# Side-chain replacements in a minibinder against a GGDEF domain protein

The target is a diguanylate cyclase (GGDEF) domain-containing protein from Deinococcus reticulitermitis.

Target sequence: MAQVLAGTSRARPRLLIMMDVHRFKTYNDIFGHATGDDVLRGLGRVLRRVLGGEGAYRLGGDEFALLPPTGTRPAHIAAHLEREVRAEAWPPGIGPVRLQAGAVLSTPGLSPHQWLRQADARLYRAKHARQGEDRWDVEFGRGDLGEPDAADEGAGDSGPP

Starting binder sequence: MSERRRDRAELIAAAEEILRNGPSKSEENRRNFFAIIANFHEFLERFPDDPEARRLLRRLRAEMIV

Computed backbone of the complex, before any changes:
């Protein structure tokens, strides 16, 4: 019984990342909606460079869902995002934007709506962490990403697609 | 494989309906759109040789992708 079911439902875990732009409303309030739109366009360019144009989806406002290829390591995509945000040519007077993110690995039986809700909860915790107001980095939820240290045998670098 | 055939038919029907209506500006609608995309990804990992499912996934992504 159990061995047959295990063999037929062996999808590898996939990472979902929910993210937004730190203090995005402030860009609109201080610089106007045209500047806010330019910020979102810049983020779109960053996401296309990191994900190859295939894994970033805008959910509304400044909120994005990222669905990287199976096997993407959370730390690698976080580092890649940070590099590309720092390299992007932002509008005059706008420095590199700061991103907040929550990430969840899929598990058997987790529906996409449940998956989104869990990632949303991690994003909420990242936004309300008491580490001060200057958030420079993409932050993923700790301990729940399901990438234990024991799985890393390959020396291969899976770089951006 | 009556279950695969039923699951596939449900995915195709959901895709066709939401593509007909298009993504609205509502965050809830866009989250539903994303959920269908995620279900197609999972289906195609289990059954990668499905040209129609691949075509629908491409159309779904074109409506939502950044």
């Amino acid at each position: 019984m159990a061995q047959v079911l295990a063999g037929t439902s062996r999808a590898r875990p996939r990472l979902l990342i929910m993210m937004d732009v730190h203090r995005f409303k402030t860009y609109n309030d201080i610089f106007g909606h045209a500047t806010g739109d330019d910020v979102l366009r810049g983020l779109g360019r960053v996401l296309r460079r990191v994900l190859g144009g295939e894994g970033a989806y805008r959910l509304g406002g400044d909120e994005f869902a990222l669905l990287p290829p199976t096997g993407t390591r959370p730390a690698h995509i976080a580092a890649h995002l940070e590099r590309e945000v720092r390299a992007e040519a932002w509008p005059p007077g706008i420095g590199p934007v700061r991103l907040q993110a929550g990430a969840v690995l899929s598990t058997p039986g987790l529906s996409p709506h449940q998956w989104l809700r869990q990632a949303d909860a991690r994003l909420y915790r990242a936004k309300h962490a008491r580490q001060g107001e200057d958030r420079w980095d993409v932050e993923f939820g700790r301990g729940d990403l399901g990438e234990p240290d024991a799985a890393d045998e390959g020396a291969g670098d899976s770089g951006p697609p | 494989m009556s279950e695969r055939r039923r699951d596939r038919a449900e995915l195709i029907a959901a895709a066709e309906e939401i593509l007909r209506n298009g993504p609205s500006k509502s965050e809830e609608n866009r989250r539903n759109f994303f959920a269908i995309i995620a279900n197609f990804h999972e289906f195609l990992e289990r059954f990668p040789d499905d040209p129609e499912a691949r075509r629908l996934l491409r159309r779904l992504r074109a409506e939502m992708i950044v």

Nothing here is measured in a lab: the structures and the effect of every change are computed predictions.

## Around target Tyr57

M64Q replaces a methionine in the binder's third helix that rests against target Tyr57. Is this mutant an improvement over the parent, meaning the best design so far?

Prediction: No, it is a step backward. Gln64 makes no lasting contact, and binder Val66 loses its backbone hydrogen bond with target Ala56. A polar amide probably anchors the binder's tail less well than methionine.

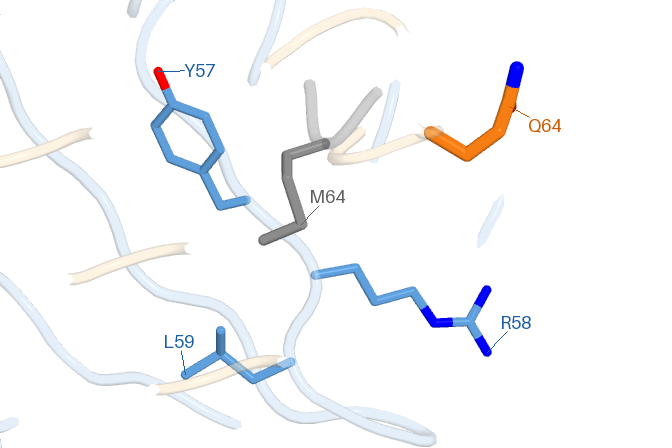
M64Q beside target Tyr57, Arg58 and Leu59, with the old side chain gray, the new one orange and target residues blue. Here and below, any dashes link polar atoms that lie close in one sampled model; a bond that most other predictions lack is treated as absent in the text.

R31K/R61E/M64D/I65M alters binder Arg31, which forms salt bridges with target Glu63 and Asp120, binder Arg61 and Met64, both on target Tyr57, and binder Ile65, against target Gly53 and Glu54. Does it make the binder stick better?

Prediction: No, it makes binding much worse. The binder cannot be placed reliably, and no single replacement can be blamed.

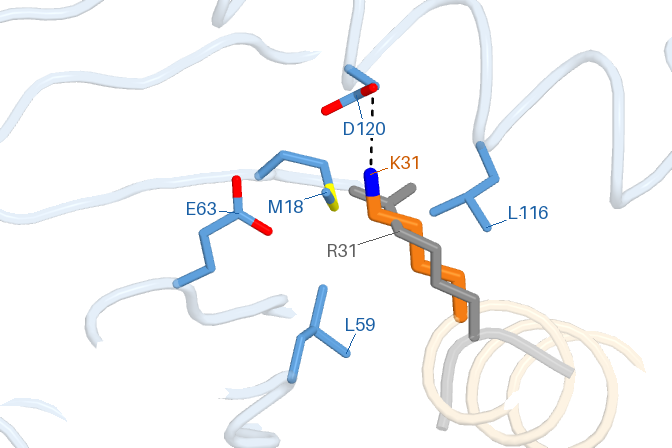
R31K near target Leu59, Glu63 and Asp120.

R61Y puts an aromatic ring where the binder's arginine lies against target Tyr57. Would one anticipate this mutant to bind less well than the parent?

Prediction: Yes, far weaker binding is anticipated. No dependable arrangement emerges, so contacts cannot explain the loss.

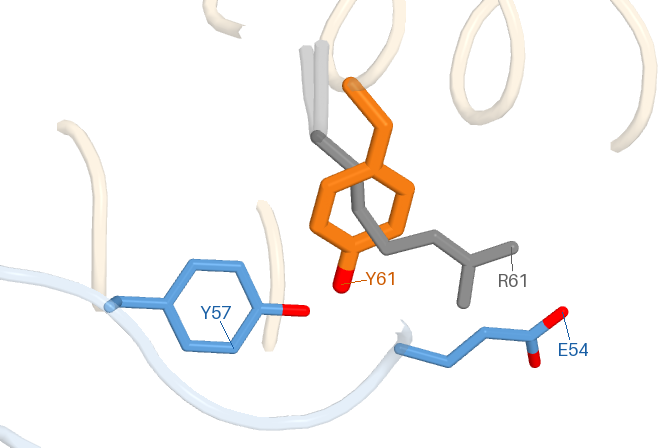
R61Y laid onto the parent's pose, beside target Glu54 and Tyr57.

I37M changes an isoleucine in the binder's second helix that also touches target Tyr57. Is binding lower or higher afterward?

Prediction: Lower. The binder's placement becomes uncertain. Perhaps compact, branched isoleucine supports the ring better than flexible methionine does.

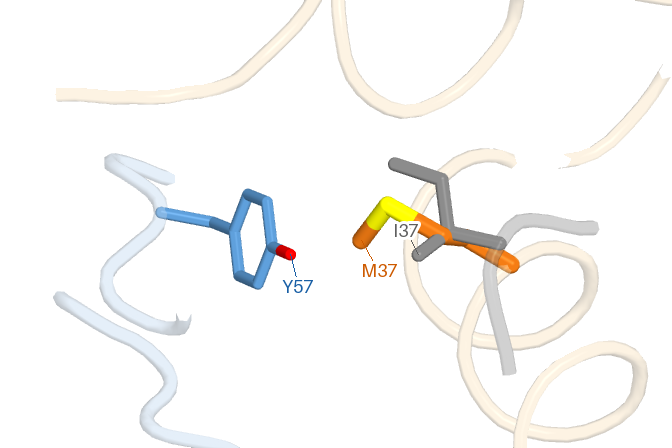
I37M next to target Tyr57.

## The second helix and its partners

A38L enlarges a binder alanine that touches target Pro112. If this mutant were made, would it lose grip on the target?

Prediction: No, its grip would tighten, and it becomes the parent. Leu38 keeps target Pro112 and reaches target Leu67 and Trp115. It probably fills hydrophobic space that alanine leaves empty, outweighing some contacts lost elsewhere.

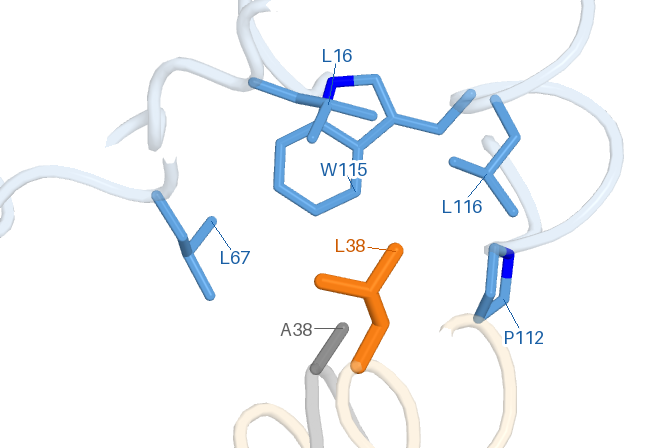
A38L among target Leu67, Pro112 and Trp115.

R31K/F34D/H41E/R61Q includes binder Phe34, nestled among target Leu16, Tyr57, Leu59, Ala65 and Leu116. Binder Arg31 pairs with target Glu63 and Asp120, His41 with target Arg14, and Arg61 now with target Glu54. How does the mutant's affinity compare with the parent's?

Prediction: It falls far short, with no trustworthy bound structure. Putting a charged aspartate in a hydrophobic pocket is a plausible cause, though it is not tested alone.

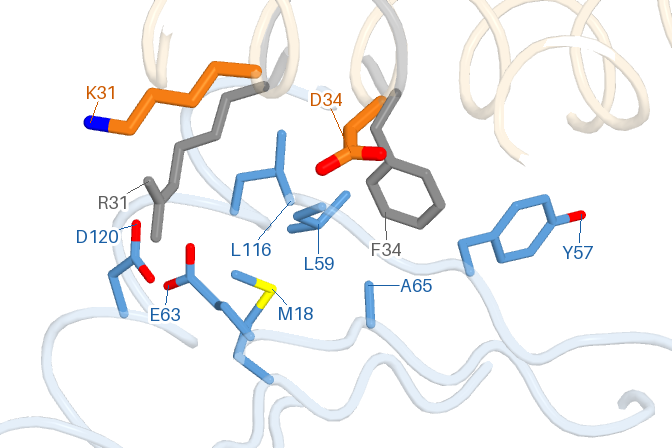
F34D and R31K laid onto the parent's pose, near target Tyr57, Glu63, Leu116 and Asp120.

R30L/R31N/L38I/V66I changes binder Arg30, hydrogen-bonded to the backbone of target Arg58, along with the binder's salt-bridging Arg31 and new Leu38. It also replaces the binder's terminal Val66, tucked against target Gly44, Ala56, Tyr57, Arg58 and Phe64. Is this an improvement?

Prediction: No, it is a large step backward. The binder shifts, both arginines' polar bonds disappear, and Ile66 only grazes target Arg58. Binder Ile38 keeps leucine's partners, suggesting that the trouble lies elsewhere.

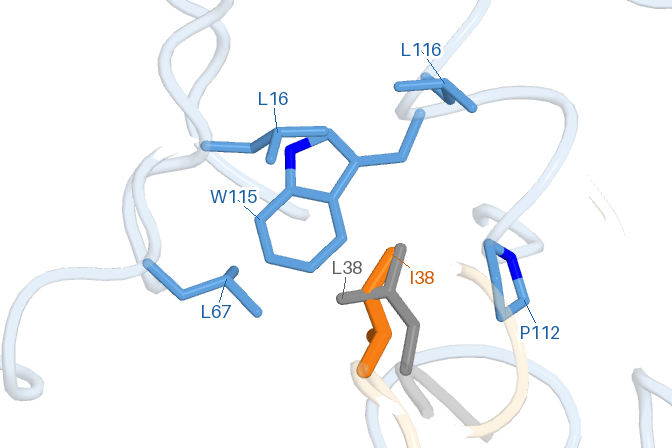
L38I among target Leu67, Pro112 and Trp115.

## The third helix beside target Glu54

R61L replaces the arginine that forms a salt bridge with target Glu54 and leans on target Tyr57. Does it make the binder stick better?

Prediction: No, binding becomes much worse. Leu61 still touches the tyrosine, but the salt bridge is gone. Hydrophobic contact alone seems insufficient here.

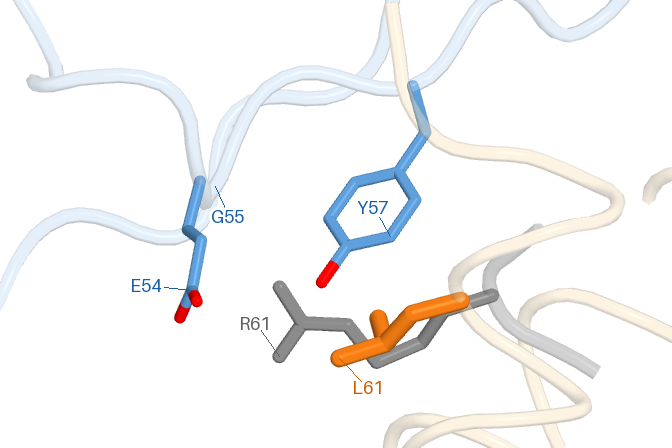
R61L near target Glu54, Gly55 and Tyr57.

R61E reverses the charge of that same arginine beside target Glu54 and Tyr57. Would one anticipate weaker binding?

Prediction: No, one would anticipate better binding, and this becomes the parent. Glu61 gives up the salt bridge but hydrogen-bonds to target Tyr57 while still lying against it. A well-placed polar bond may matter more than the sign of the charge. The same replacement appears in an earlier losing combination, which shows how a group can hide a useful change.

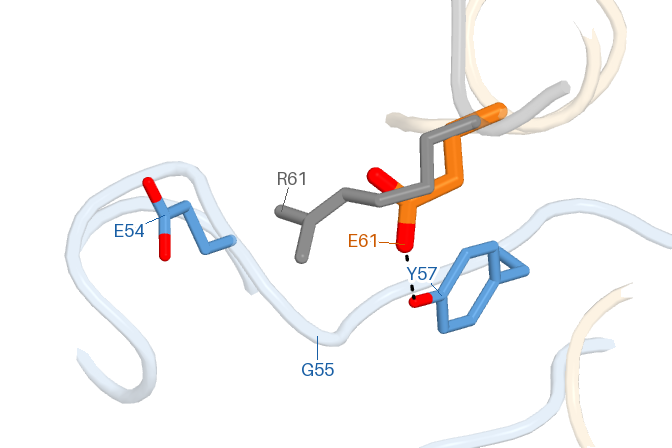
R61E near target Glu54, Gly55 and Tyr57.

## The first helix, the central pocket and its rim

R5P replaces an arginine in the binder's first helix that has no lasting target contact. Is binding lower or higher afterward?

Prediction: Neither; it is essentially the same, and the parent stays. Proline can disturb a helix, but this one lies near the chain's start and does not engage the target either.

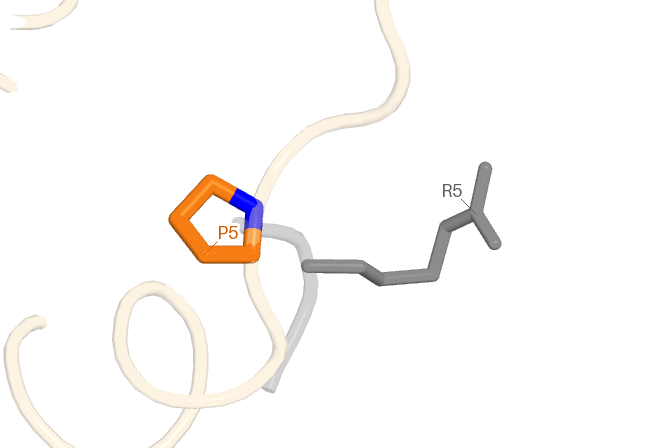
R5P with the old binder laid onto the new pose and no target residue close enough to draw.

N32D/F34L/L38E/V66T changes binder Asn32, hydrogen-bonded to target His113, and the binder's hydrophobic anchors Phe34, Leu38 and Val66. Would this mutant lose grip?

Prediction: Yes, its grip would loosen greatly. No convincing complex forms. Shrinking one anchor while making two others charged or polar probably undermines the packing, though the effects cannot be separated.

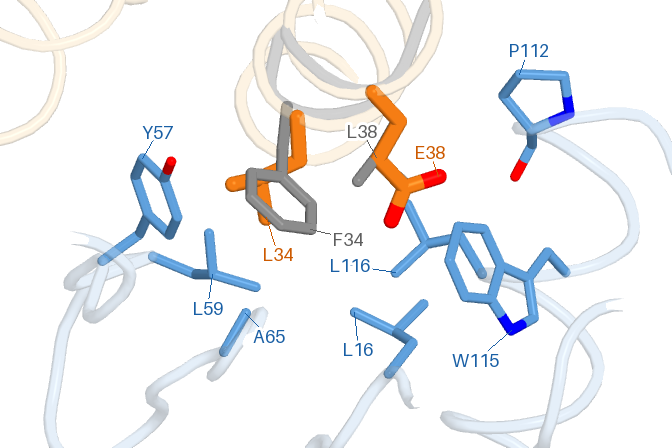
F34L and L38E laid onto the parent's pose, near target Tyr57, Pro112, Trp115 and Leu116.

N39I/H41E/E45D/V66H alters binder Asn39 on target Pro112, His41 on target Leu67, Glu45 paired with target Arg14, and the terminal valine near target Phe64. How does its affinity compare with the parent's?

Prediction: It falls far short. Ile39 keeps its neighbor, Glu41 takes over the salt bridge, and Asp45 merely brushes target Thr70. Binder His66 finds no stable contact, and binder Met64 loses a backbone hydrogen bond with target Arg58, so release of the tail is a likely contributor.

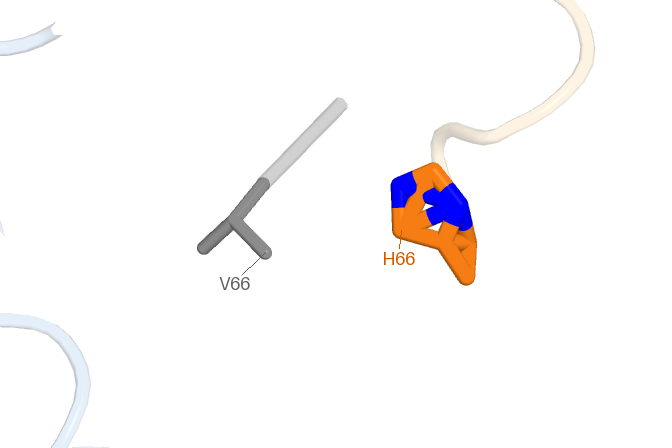
V66H with the old binder laid onto the new pose and no target residue near enough to show.

A35I enlarges a binder alanine lying against target His113. Is this an improvement over the parent?

Prediction: No, it is on par and is not kept. Ile35 also reaches target Leu116, but that extra contact apparently adds little.

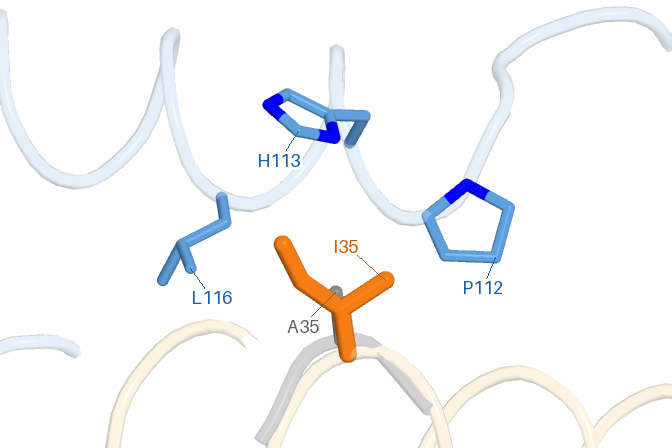
A35I beside target Pro112, His113 and Leu116.

F34H exchanges only the ring held among target Leu16, Tyr57, Leu59, Ala65 and Leu116. Does it make the binder stick better?

Prediction: No, it makes binding far worse, and the binder has no reliable placement. Histidine is aromatic but smaller and more polar, suggesting that this pocket needs a large nonpolar ring.

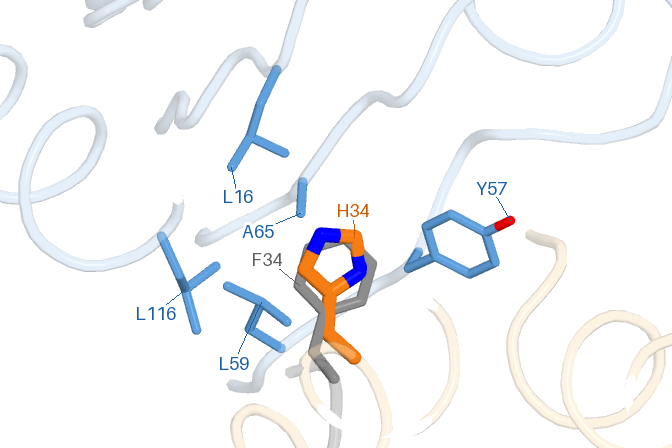
F34H among target Leu16, Tyr57, Leu59, Ala65 and Leu116.

## Along the target's Tyr57 strand

E27W/R30F/I37F/E61K replaces binder Glu27, close to like-charged target Glu63, and Arg30, now hydrogen-bonded to the backbone of target Leu59. It also replaces binder Ile37 and Glu61, both on target Tyr57. Would one anticipate weaker binding?

Prediction: Yes, much weaker. All the new rings touch the strand, and Lys61 pairs with target Glu54, but the hydrogen bonds from binder positions 30 and 61 vanish. Added bulk may be a poor substitute for them.

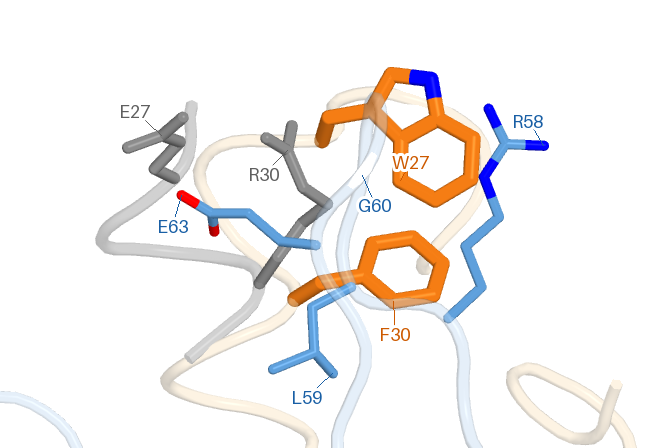
R30F and E27W beside target Arg58, Leu59, Gly60 and Glu63.

R30K/E45Q/R46Y/M64Y changes that same binder Arg30, plus Glu45, paired with target Arg14, Arg46, which has no regular partner, and Met64, on target Tyr57 and Leu59. Is binding lower or higher?

Prediction: Lower. Lys30 and Gln45 only skim the target, while Tyr64 keeps target Tyr57 but not Leu59. The lost hydrogen bond and salt bridge may account for the decline.

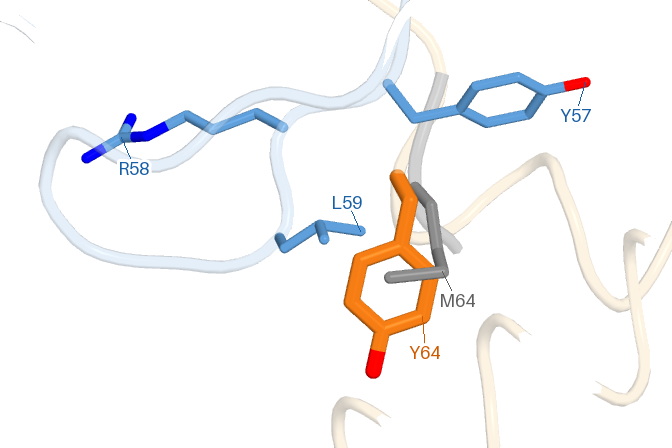
M64Y beside target Tyr57, Arg58 and Leu59.

R5P/K25D/M64I/I65E changes binder Arg5 and Lys25, neither in lasting contact, along with Met64 on target Tyr57 and Leu59, and Ile65 on target Glu54. Would this mutant lose grip?

Prediction: No, its grip would tighten, and it becomes the parent. Ile64 retains target Tyr57 and the backbone bond with target Arg58. Glu65 hydrogen-bonds to the backbone of target Gly55 and also meets the tyrosine, although binder Glu45 loses its salt bridge. Binder Pro5 and Asp25 stay unengaged, so the tail probably supplies the gain, but no replacement can be singled out.

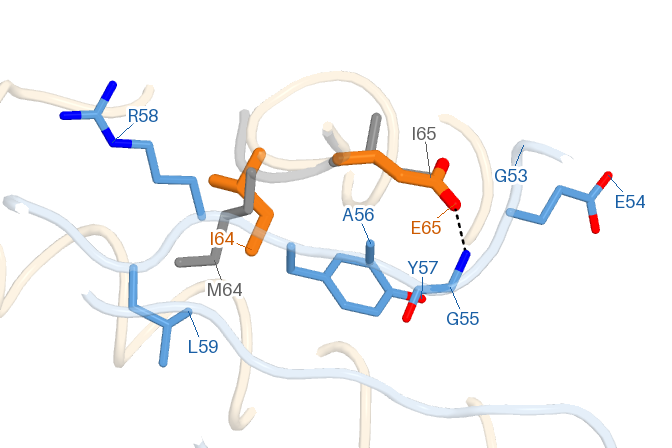
M64I and I65E along target Gly53 through Leu59.

## The amino terminus and the rim near target Leu116

S2P replaces a serine near the binder's amino terminus that has no settled target contact. How does its affinity compare with the parent's?

Prediction: It matches closely and is not kept. Pro2 likewise has no partner, which probably explains the indifference.

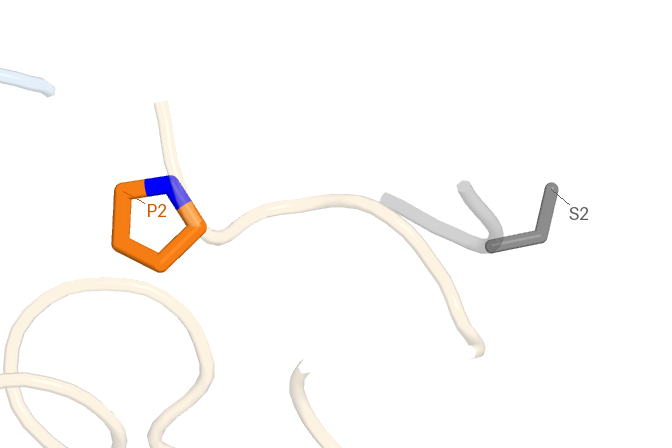
S2P with the old binder laid onto the new pose and no target residue within drawing range.

A35I returns in the current parent, where the alanine only brushes target Leu116. Is it an improvement here?

Prediction: No, it is on par, and the parent stays. Ile35 contacts target His113 and Leu116, and binder Leu38 regains target Pro112, yet the added contacts bring no clear benefit.

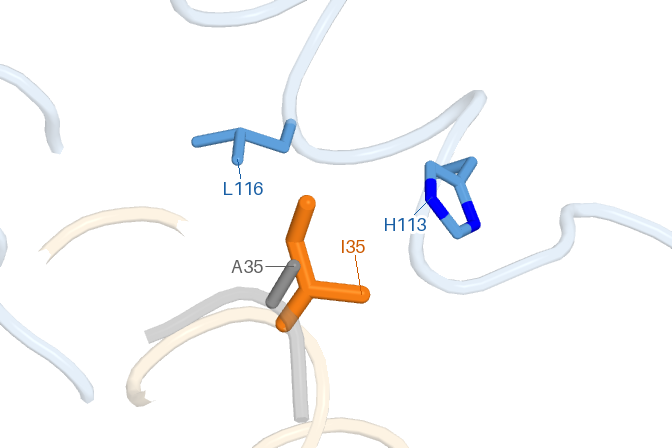
A35I beside target His113 and Leu116.

## The interface as a whole

The best design carries R5P/K25D/A38L/R61E/M64I/I65E. Its interface is modelled with confidence, and it is predicted to bind far better than the start.

Final sequence: MSERPRDRAELIAAAEEILRNGPSDSEENRRNFFAIILNFHEFLERFPDDPEARRLLRRLEAEIEV

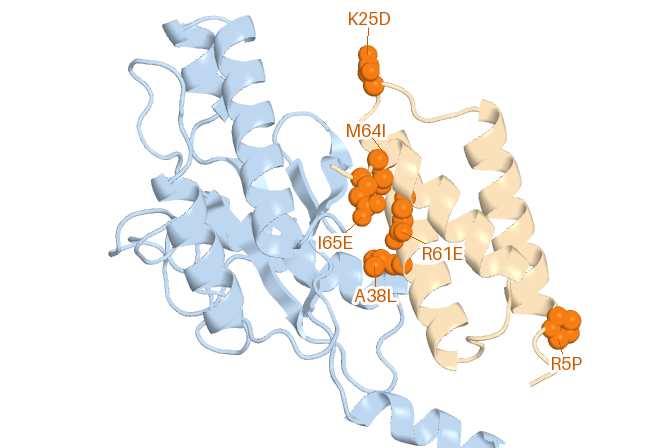
The final complex, with the target pale blue, the binder pale orange and side chains that differ from the start as orange spheres.

The predictions favor hydrophobic anchors on the binder's second helix: phenylalanine at 34, isoleucine at 37 and leucine at 38. Around target Tyr57, they favor a hydrogen-bonding glutamate at binder position 61 and a nonpolar residue at 64, with glutamate at 65 supported only as part of a group.

They also favor keeping binder Arg30 against the target's backbone, Arg31 between target Glu63 and Asp120, and a compact valine at 66, although that evidence comes from combined replacements. They disfavor polar substitutes for the anchors, leucine or tyrosine at 61, and changes that pull the tail off the target's strand. Extra bulk at binder position 35 and prolines near the amino terminus are predicted to make little difference.